Interviewer: We have a target, a DUF5678 domain-containing protein from Methanomicrobia, and an 87-residue minibinder.

Target: MEEKTELELRLDDKAFEEMREELTKKYPRKWVTIFRGKVISVGDTYDESARKARQEYGEKPMVTRQVVPKGEEKYWIV

Starting design: GKKIIQKIKIYFNKSIKAKELREKFYEEFKKAVEKKKKDYSIELIILIVFAENEKRAQFYYSVIKLVVEKNREEFNKYGIRVIVALQ

Modelled complex:
Amino acid sequence: MEEKTELELRLDDKAFEEMREELTKKYPRKWVTIFRGKVISVGDTYDESARKARQEYGEKPMVTRQVVPKGEEKYWIV
Amino acid sequence: GKKIIQKIKIYFNKSIKAKELREKFYEEFKKAVEKKKKDYSIELIILIVFAENEKRAQFYYSVIKLVVEKNREEFNKYGIRVIVALQ
């Protein structure tokens, strides 16, 4: 169970990295939430994106990242 | 009453491994919970984990995110937010 959660989060973070360039063009500086390899929510803030995703899909392990170019991240909200 | 947002700065040894990081971070979380229980004026505690470079930050983020996601309800209940930041 715990190993499955870790794998899911790693795969979703990897999916974000793979989509980063495309997302930066489509949703510059927005916050995206990724679940099972797919962007399921977009918001103007971390809380907006995460809340919307959890309202729709439940309290599940998800990745919420700010859409910025690689190397421009200064902090990560966990 | 007034809203208080308390920031707590956390630094880990450069050689820390994932298991010890999980354990020490969880200790910091539990200390934050106790502080919230003792001081009702604190609305939000922000745990700020500082990293000296991006590679270290990504490592801290990946390990700590697992702890936070496994305990999301408790973090939300006590108003404890976690940020990993470049120093």

How does the binder sit?

Designer: Its second helix lies across the target's Glu2, Glu6, Leu9, Asp13, Trp76 and Val78. Its third strand pairs with the target's tail, backbone to backbone, at Lys74, Trp76 and Val78. All structures and outcomes here are computed rather than measured, so real binding may differ.

Interviewer: In each round, the substituted residues are the binder's and their partners the target's. Take Tyr61→Arg + Ser62→Leu, in the second helix. Tyr61 hydrogen-bonds to Asp13 and touches Trp76; Ser62 has no steady partner. What is the predicted effect?

Designer: Improvement. Arg61 forms a salt bridge with Asp13 and still touches Trp76, though it nears the target's like-charged Arg65. Leu62 rests against Glu6, Leu9 and Arg10. Charge pairing and added nonpolar contact may both help. These substitutions carry forward.

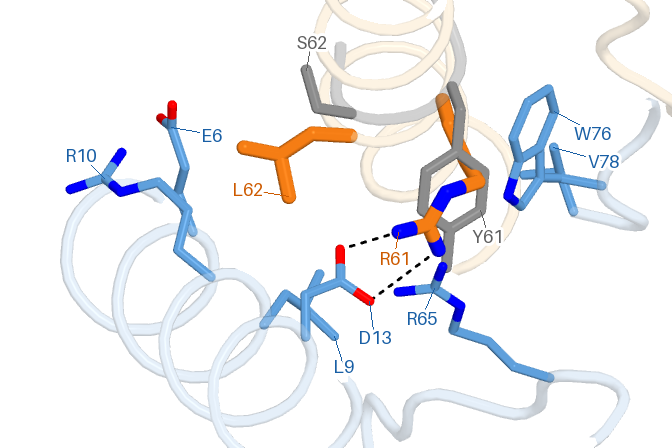
Tyr61→Arg + Ser62→Leu near the target's Leu9, Asp13 and Trp76, with old side chains gray, new ones orange and target residues blue. In every panel, a dashed line is a polar contact in that particular model; the description keeps to bonds found in a majority of the models.

Interviewer: In the third strand, Ile83 touches Tyr75 and Val84 bonds to Trp76's backbone. Is Ile83→Ala + Val84→Ala modelled to bind more tightly or loosely than the best design so far?

Designer: Much more loosely. The backbone bond survives, and the alanines touch Ile77 and Trp76. Alanine favors strands less than branched residues do, which may weaken the pairing.

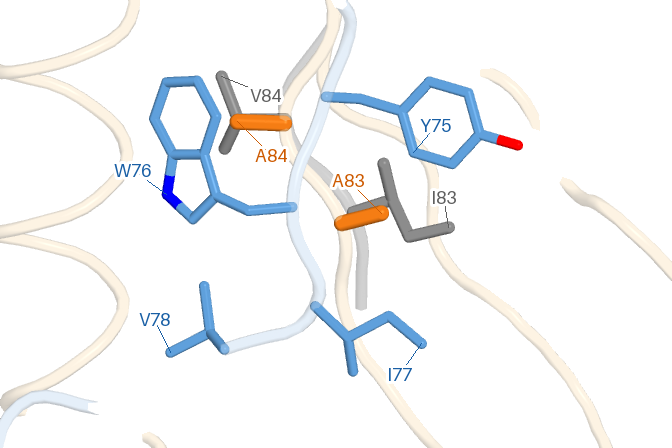
Ile83→Ala + Val84→Ala beside the target's Tyr75, Trp76 and Ile77.

Interviewer: I'm considering ordering Asn13→Pro + Leu66→Val + Glu69→Tyr. Asn13, in a loop, has no steady contact; in the second helix, Leu66 touches Thr5 and Glu6, and Glu69 touches Pro61. Better or worse?

Designer: Far better, by prediction. Tyr69 lies along the target's loop from Glu59 to Pro61, hydrogen-bonding to Glu59's backbone. Val66 adds Glu2 to its partners, while Pro13 stays off the interface. The ring's broad contact plausibly helps, but no substitution is isolated. This becomes the best design so far.

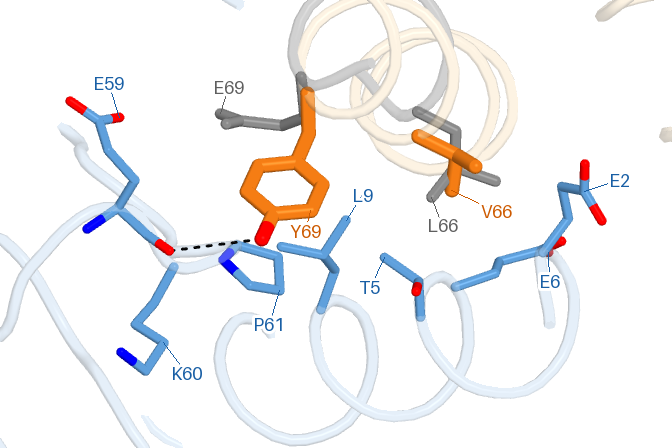
Leu66→Val + Glu69→Tyr with the target's Glu2, Thr5, Glu6 and Glu59 to Pro61.

Interviewer: Would Lys65→Val + Tyr69→Arg make the binder better? Lys65 touches Leu9 and Val78 and hydrogen-bonds to Tyr46; Tyr69 covers that loop.

Designer: Probably not; it looks far worse. Val65 keeps the nonpolar contacts but cannot bond to Tyr46. Arg69 pairs with Glu59 but leaves Lys60 and Pro61. The salt bridge apparently cannot repay those losses.

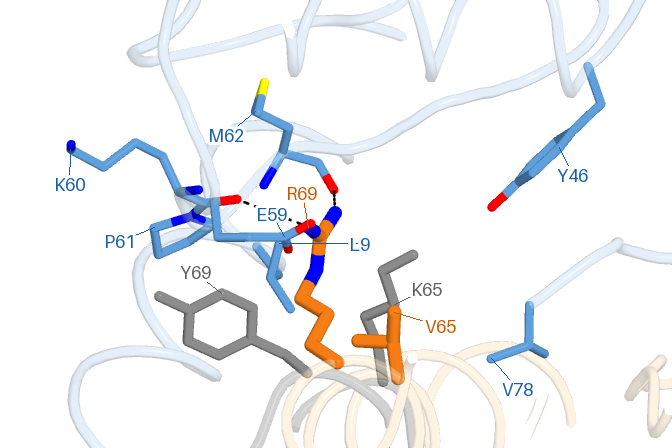
Lys65→Val + Tyr69→Arg near the target's Tyr46, Glu59 and Pro61.

Interviewer: Leu62 now touches Leu9, Arg10 and Asp13. Leu86, in the third strand, touches Lys74 and Trp76 and bonds to Lys74's backbone. How is predicted binding affected by Leu62→Tyr + Leu86→Tyr?

Designer: Very negatively. Tyr62 gains a hydrogen bond to Asp13, but Tyr86 loses hold of Lys74, possibly fraying the strand pairing.

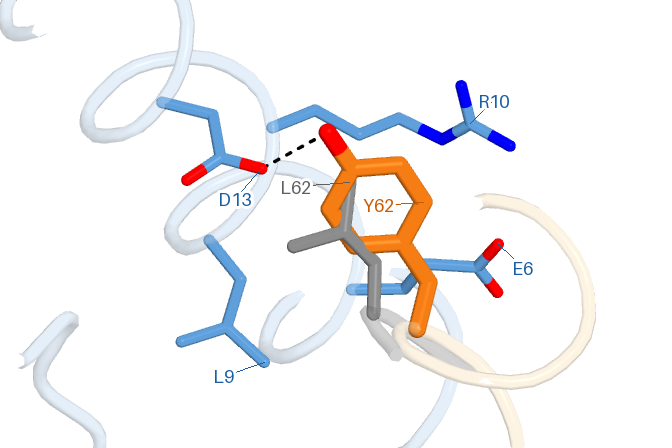
Leu62→Tyr against the target's Glu6, Leu9, Arg10 and Asp13.

Interviewer: Consider Val82→Ser + Ile83→Val + Leu86→Asp. Val82 grips Val78 by backbone and side chain, Ile83 grazes Trp76, and Leu86 holds Lys74 and Trp76. Your short prediction?

Designer: Steep decline. The model cannot place this variant reliably. Polar replacements probably strip nonpolar support from the paired strand.

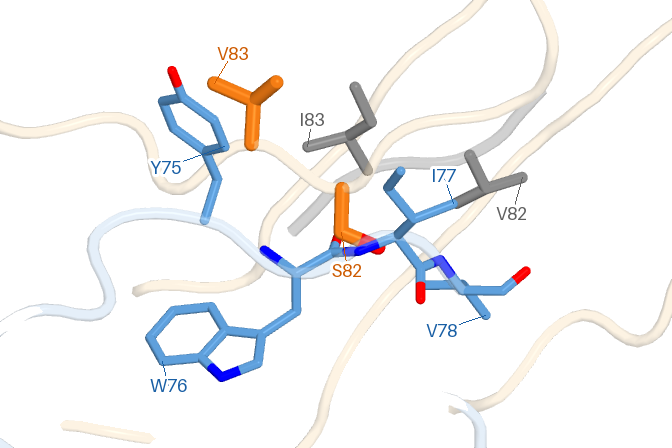
Val82→Ser + Ile83→Val laid onto the earlier design's pose, beside the target's Trp76 and Val78.

Interviewer: Glu54, in the second helix, touches Trp76 near the like-charged Glu73; Ile83 only brushes Trp76. Is Glu54→Thr + Ile83→Leu expected to be tighter or looser?

Designer: Far looser, with no dependable placement. Threonine suits helices less than glutamate, and leucine suits strands less than isoleucine, but that explanation is a guess.

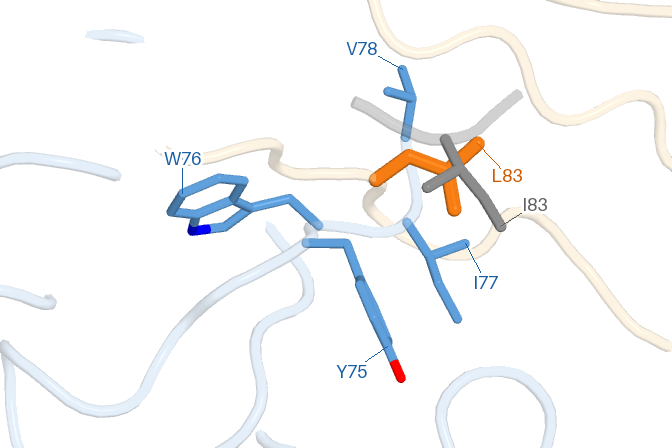
Ile83→Leu laid onto the earlier design's pose, near the target's Tyr75 to Val78.

Interviewer: Is Gln58→Glu + Ile83→Lys worth ordering? Gln58, in the second helix, hydrogen-bonds to Asp13, and Ile83 has that faint Trp76 contact.

Designer: Predicted binding drops sharply. Glu58 loses the bond and sits near Glu17 and Glu73, where repulsion is likely. Lys83 merely skims Trp76 and Val78.

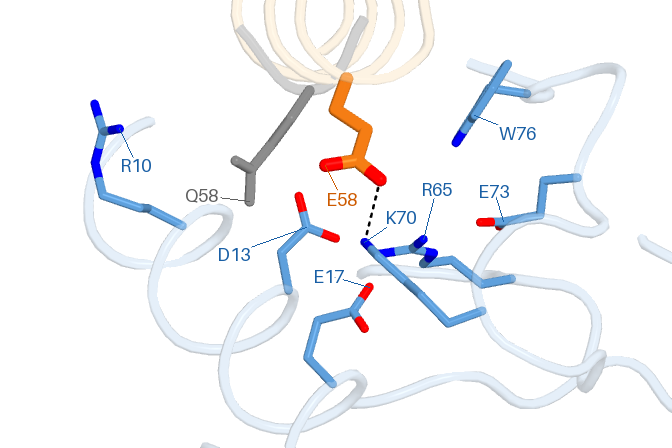
Gln58→Glu among the target's Asp13, Glu17 and Glu73.

Interviewer: Val66 rests on Glu2, Thr5 and Glu6, and Val84 on Trp76. Would Val66→Lys + Val84→Ile help?

Designer: Probably not; it looks much worse. Ile84 adds contact with Val78. Lys66 pairs with Glu6 but leaves Glu2 and Thr5, and the binder's Leu62 slips off Leu9 and Asp13. The helix may sit less snugly.

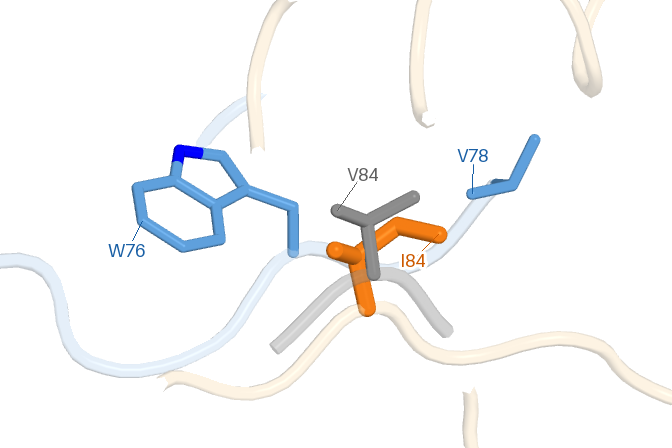
Val84→Ile beside the target's Trp76 and Val78.

Interviewer: Ala18, in the first helix, hardly reaches Glu6. Lys65 meets Leu9, Tyr46 and Val78, and Leu86 meets Lys74 and Trp76. What does Ala18→Asn + Lys65→Val + Leu86→Thr do?

Designer: It hurts predicted binding badly, leaving the arrangement uncertain. Valine cannot bond to Tyr46, and threonine offers Trp76 less nonpolar surface; either could matter.

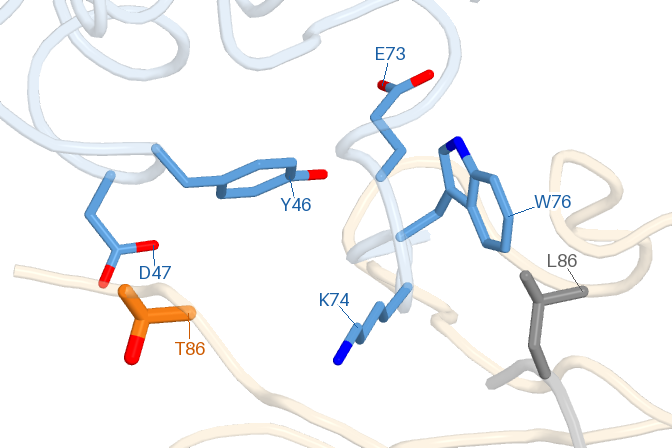
Leu86→Thr laid onto the earlier design's pose, near the target's Lys74 and Trp76.

Interviewer: Now Arg22→Lys + Val66→Lys + Leu86→Ile. Arg22, in the first helix, touches Glu2; Val66 and Leu86 sit as before. Briefly, the forecast?

Designer: Major decline. The lysines form salt bridges with Glu2 and Glu6, but the binder's Lys70 loses its own with Glu2. Position 66 again leaves Thr5, and Ile86 keeps only its backbone bond to Lys74 and its contact with Trp76. Exposed charge pairs seem poor substitutes for close packing.

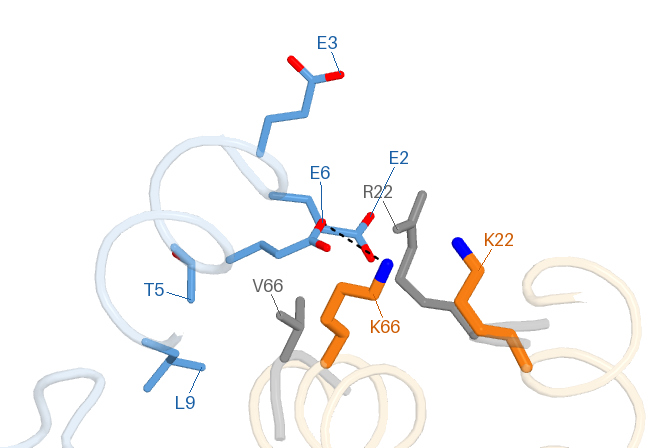
Arg22→Lys + Val66→Lys facing the target's Glu2, Thr5 and Glu6.

Interviewer: Arg61 pairs with Asp13, and both it and Val84 touch Trp76. Does the model have Arg61→Gln + Val84→Leu binding more tightly or loosely?

Designer: Much more loosely, and it finds no convincing fit. Neutral glutamine cannot form the salt bridge, and leucine may suit the strand less.

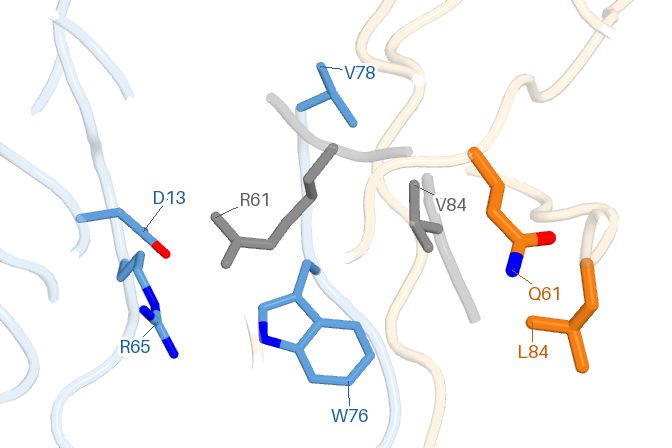
Arg61→Gln + Val84→Leu laid onto the earlier design's pose, near the target's Asp13 and Trp76.

Interviewer: Should I order Pro13→Asn + Leu62→Lys? Pro13 has no steady partner, while Leu62 covers Leu9, Arg10 and Asp13.

Designer: Binding is predicted to be far worse. Asn13 remains uninvolved, and Lys62 scarcely reaches Arg10 and Asp13. Losing nonpolar cover over Leu9 is a likely cause, though proline might also stiffen the binder's loop.

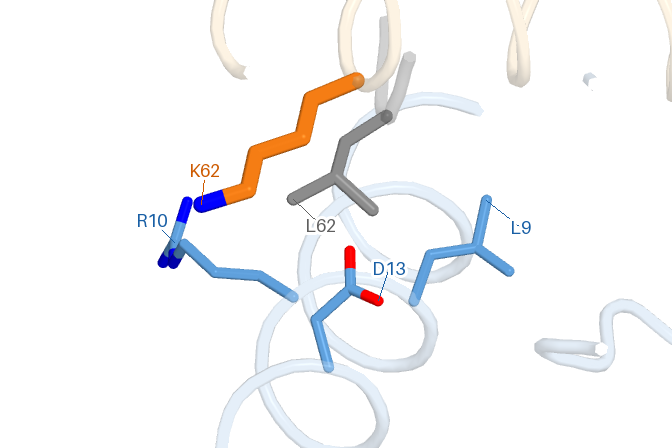
Leu62→Lys by the target's Leu9, Arg10 and Asp13.

Interviewer: Glu54 sits on Trp76 near Glu73, and Arg81, in the third strand, pairs with Asp47. Would Glu54→Arg + Arg81→Phe be an advance?

Designer: Probably not; it looks far worse, with no trustworthy docking. Arginine might have complemented Glu73, but phenylalanine cannot pair with Asp47. Their separate effects are unknown.

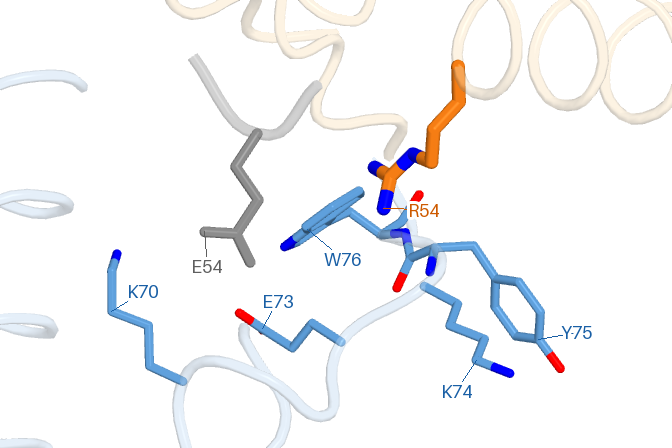
Glu54→Arg laid onto the earlier design's pose, near the target's Glu73 and Trp76.

Interviewer: Glu54 and Arg61 touch Trp76, Arg61 also pairs with Asp13, and Val82 holds Val78. How does binding respond to Glu54→Trp + Arg61→Val + Val82→Phe?

Designer: Very poorly in the model, which settles on no clear position. Valine forfeits the salt bridge, and the large rings may crowd the target's tail.

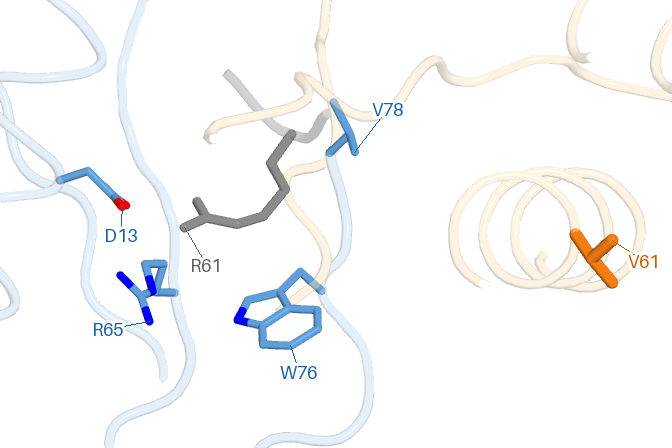
Arg61→Val laid onto the earlier design's pose, near the target's Asp13 and Trp76.

Interviewer: Take Arg61→Ala + Val66→Phe + Leu86→Phe, replacing partners of Asp13, Thr5 and Lys74 respectively. The prediction, in brief?

Designer: Large decline. Phe66 keeps valine's partners, and Phe86 spreads from Glu73 to Trp76. But Ala61 touches only Trp76, and the binder's Lys65 takes over Asp13 while leaving Leu9. That rearrangement may outweigh the added aromatic contact.

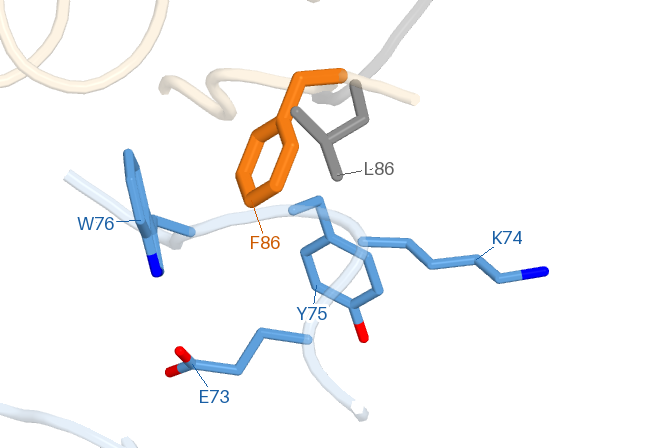
Leu86→Phe along the target's Glu73 to Trp76.

Interviewer: Which design comes out best overall?

Designer: The one carrying Asn13→Pro + Tyr61→Arg + Ser62→Leu + Leu66→Val + Glu69→Tyr. It is predicted to bind far better than the start, with a confidently modelled interface.

Final design: GKKIIQKIKIYFPKSIKAKELREKFYEEFKKAVEKKKKDYSIELIILIVFAENEKRAQFYRLVIKVVVYKNREEFNKYGIRVIVALQ

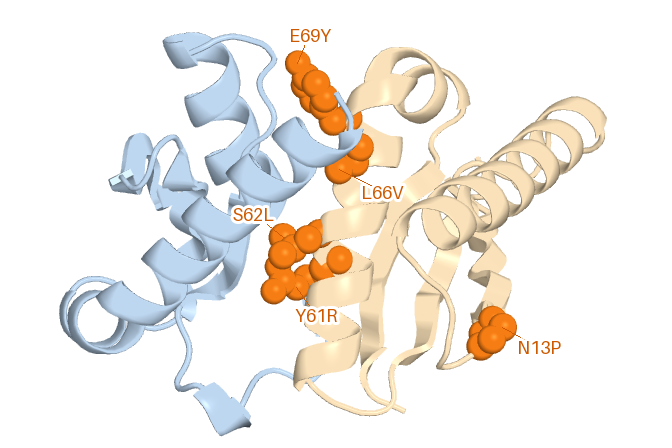
The final complex, with the target pale blue, the binder pale orange and side chains that differ from the start as orange spheres.

Interviewer: So what does this target want from a binder?

Designer: The predictions favor a strand paired with its tail and a helix fitted alongside. On the strand, keep the binder's nonpolar Val82, Val84 and Leu86 against the target's Val78, Trp76 and Lys74, with Ile83 among them and Arg81 facing Asp47.

On the helix, they favor neutral Gln58 and positive Arg61 toward the target's Asp13, leucine at 62 over Leu9, and a long lysine at 65 reaching Tyr46. Compact Val66 suits the target's first helix, and aromatic Tyr69 its Glu59 to Pro61 loop.

They discourage negative charge at binder position 58, small or polar replacements along the strand, and trading packing for salt bridges. Since the substitutions always come in groups, each single-position preference remains an inference.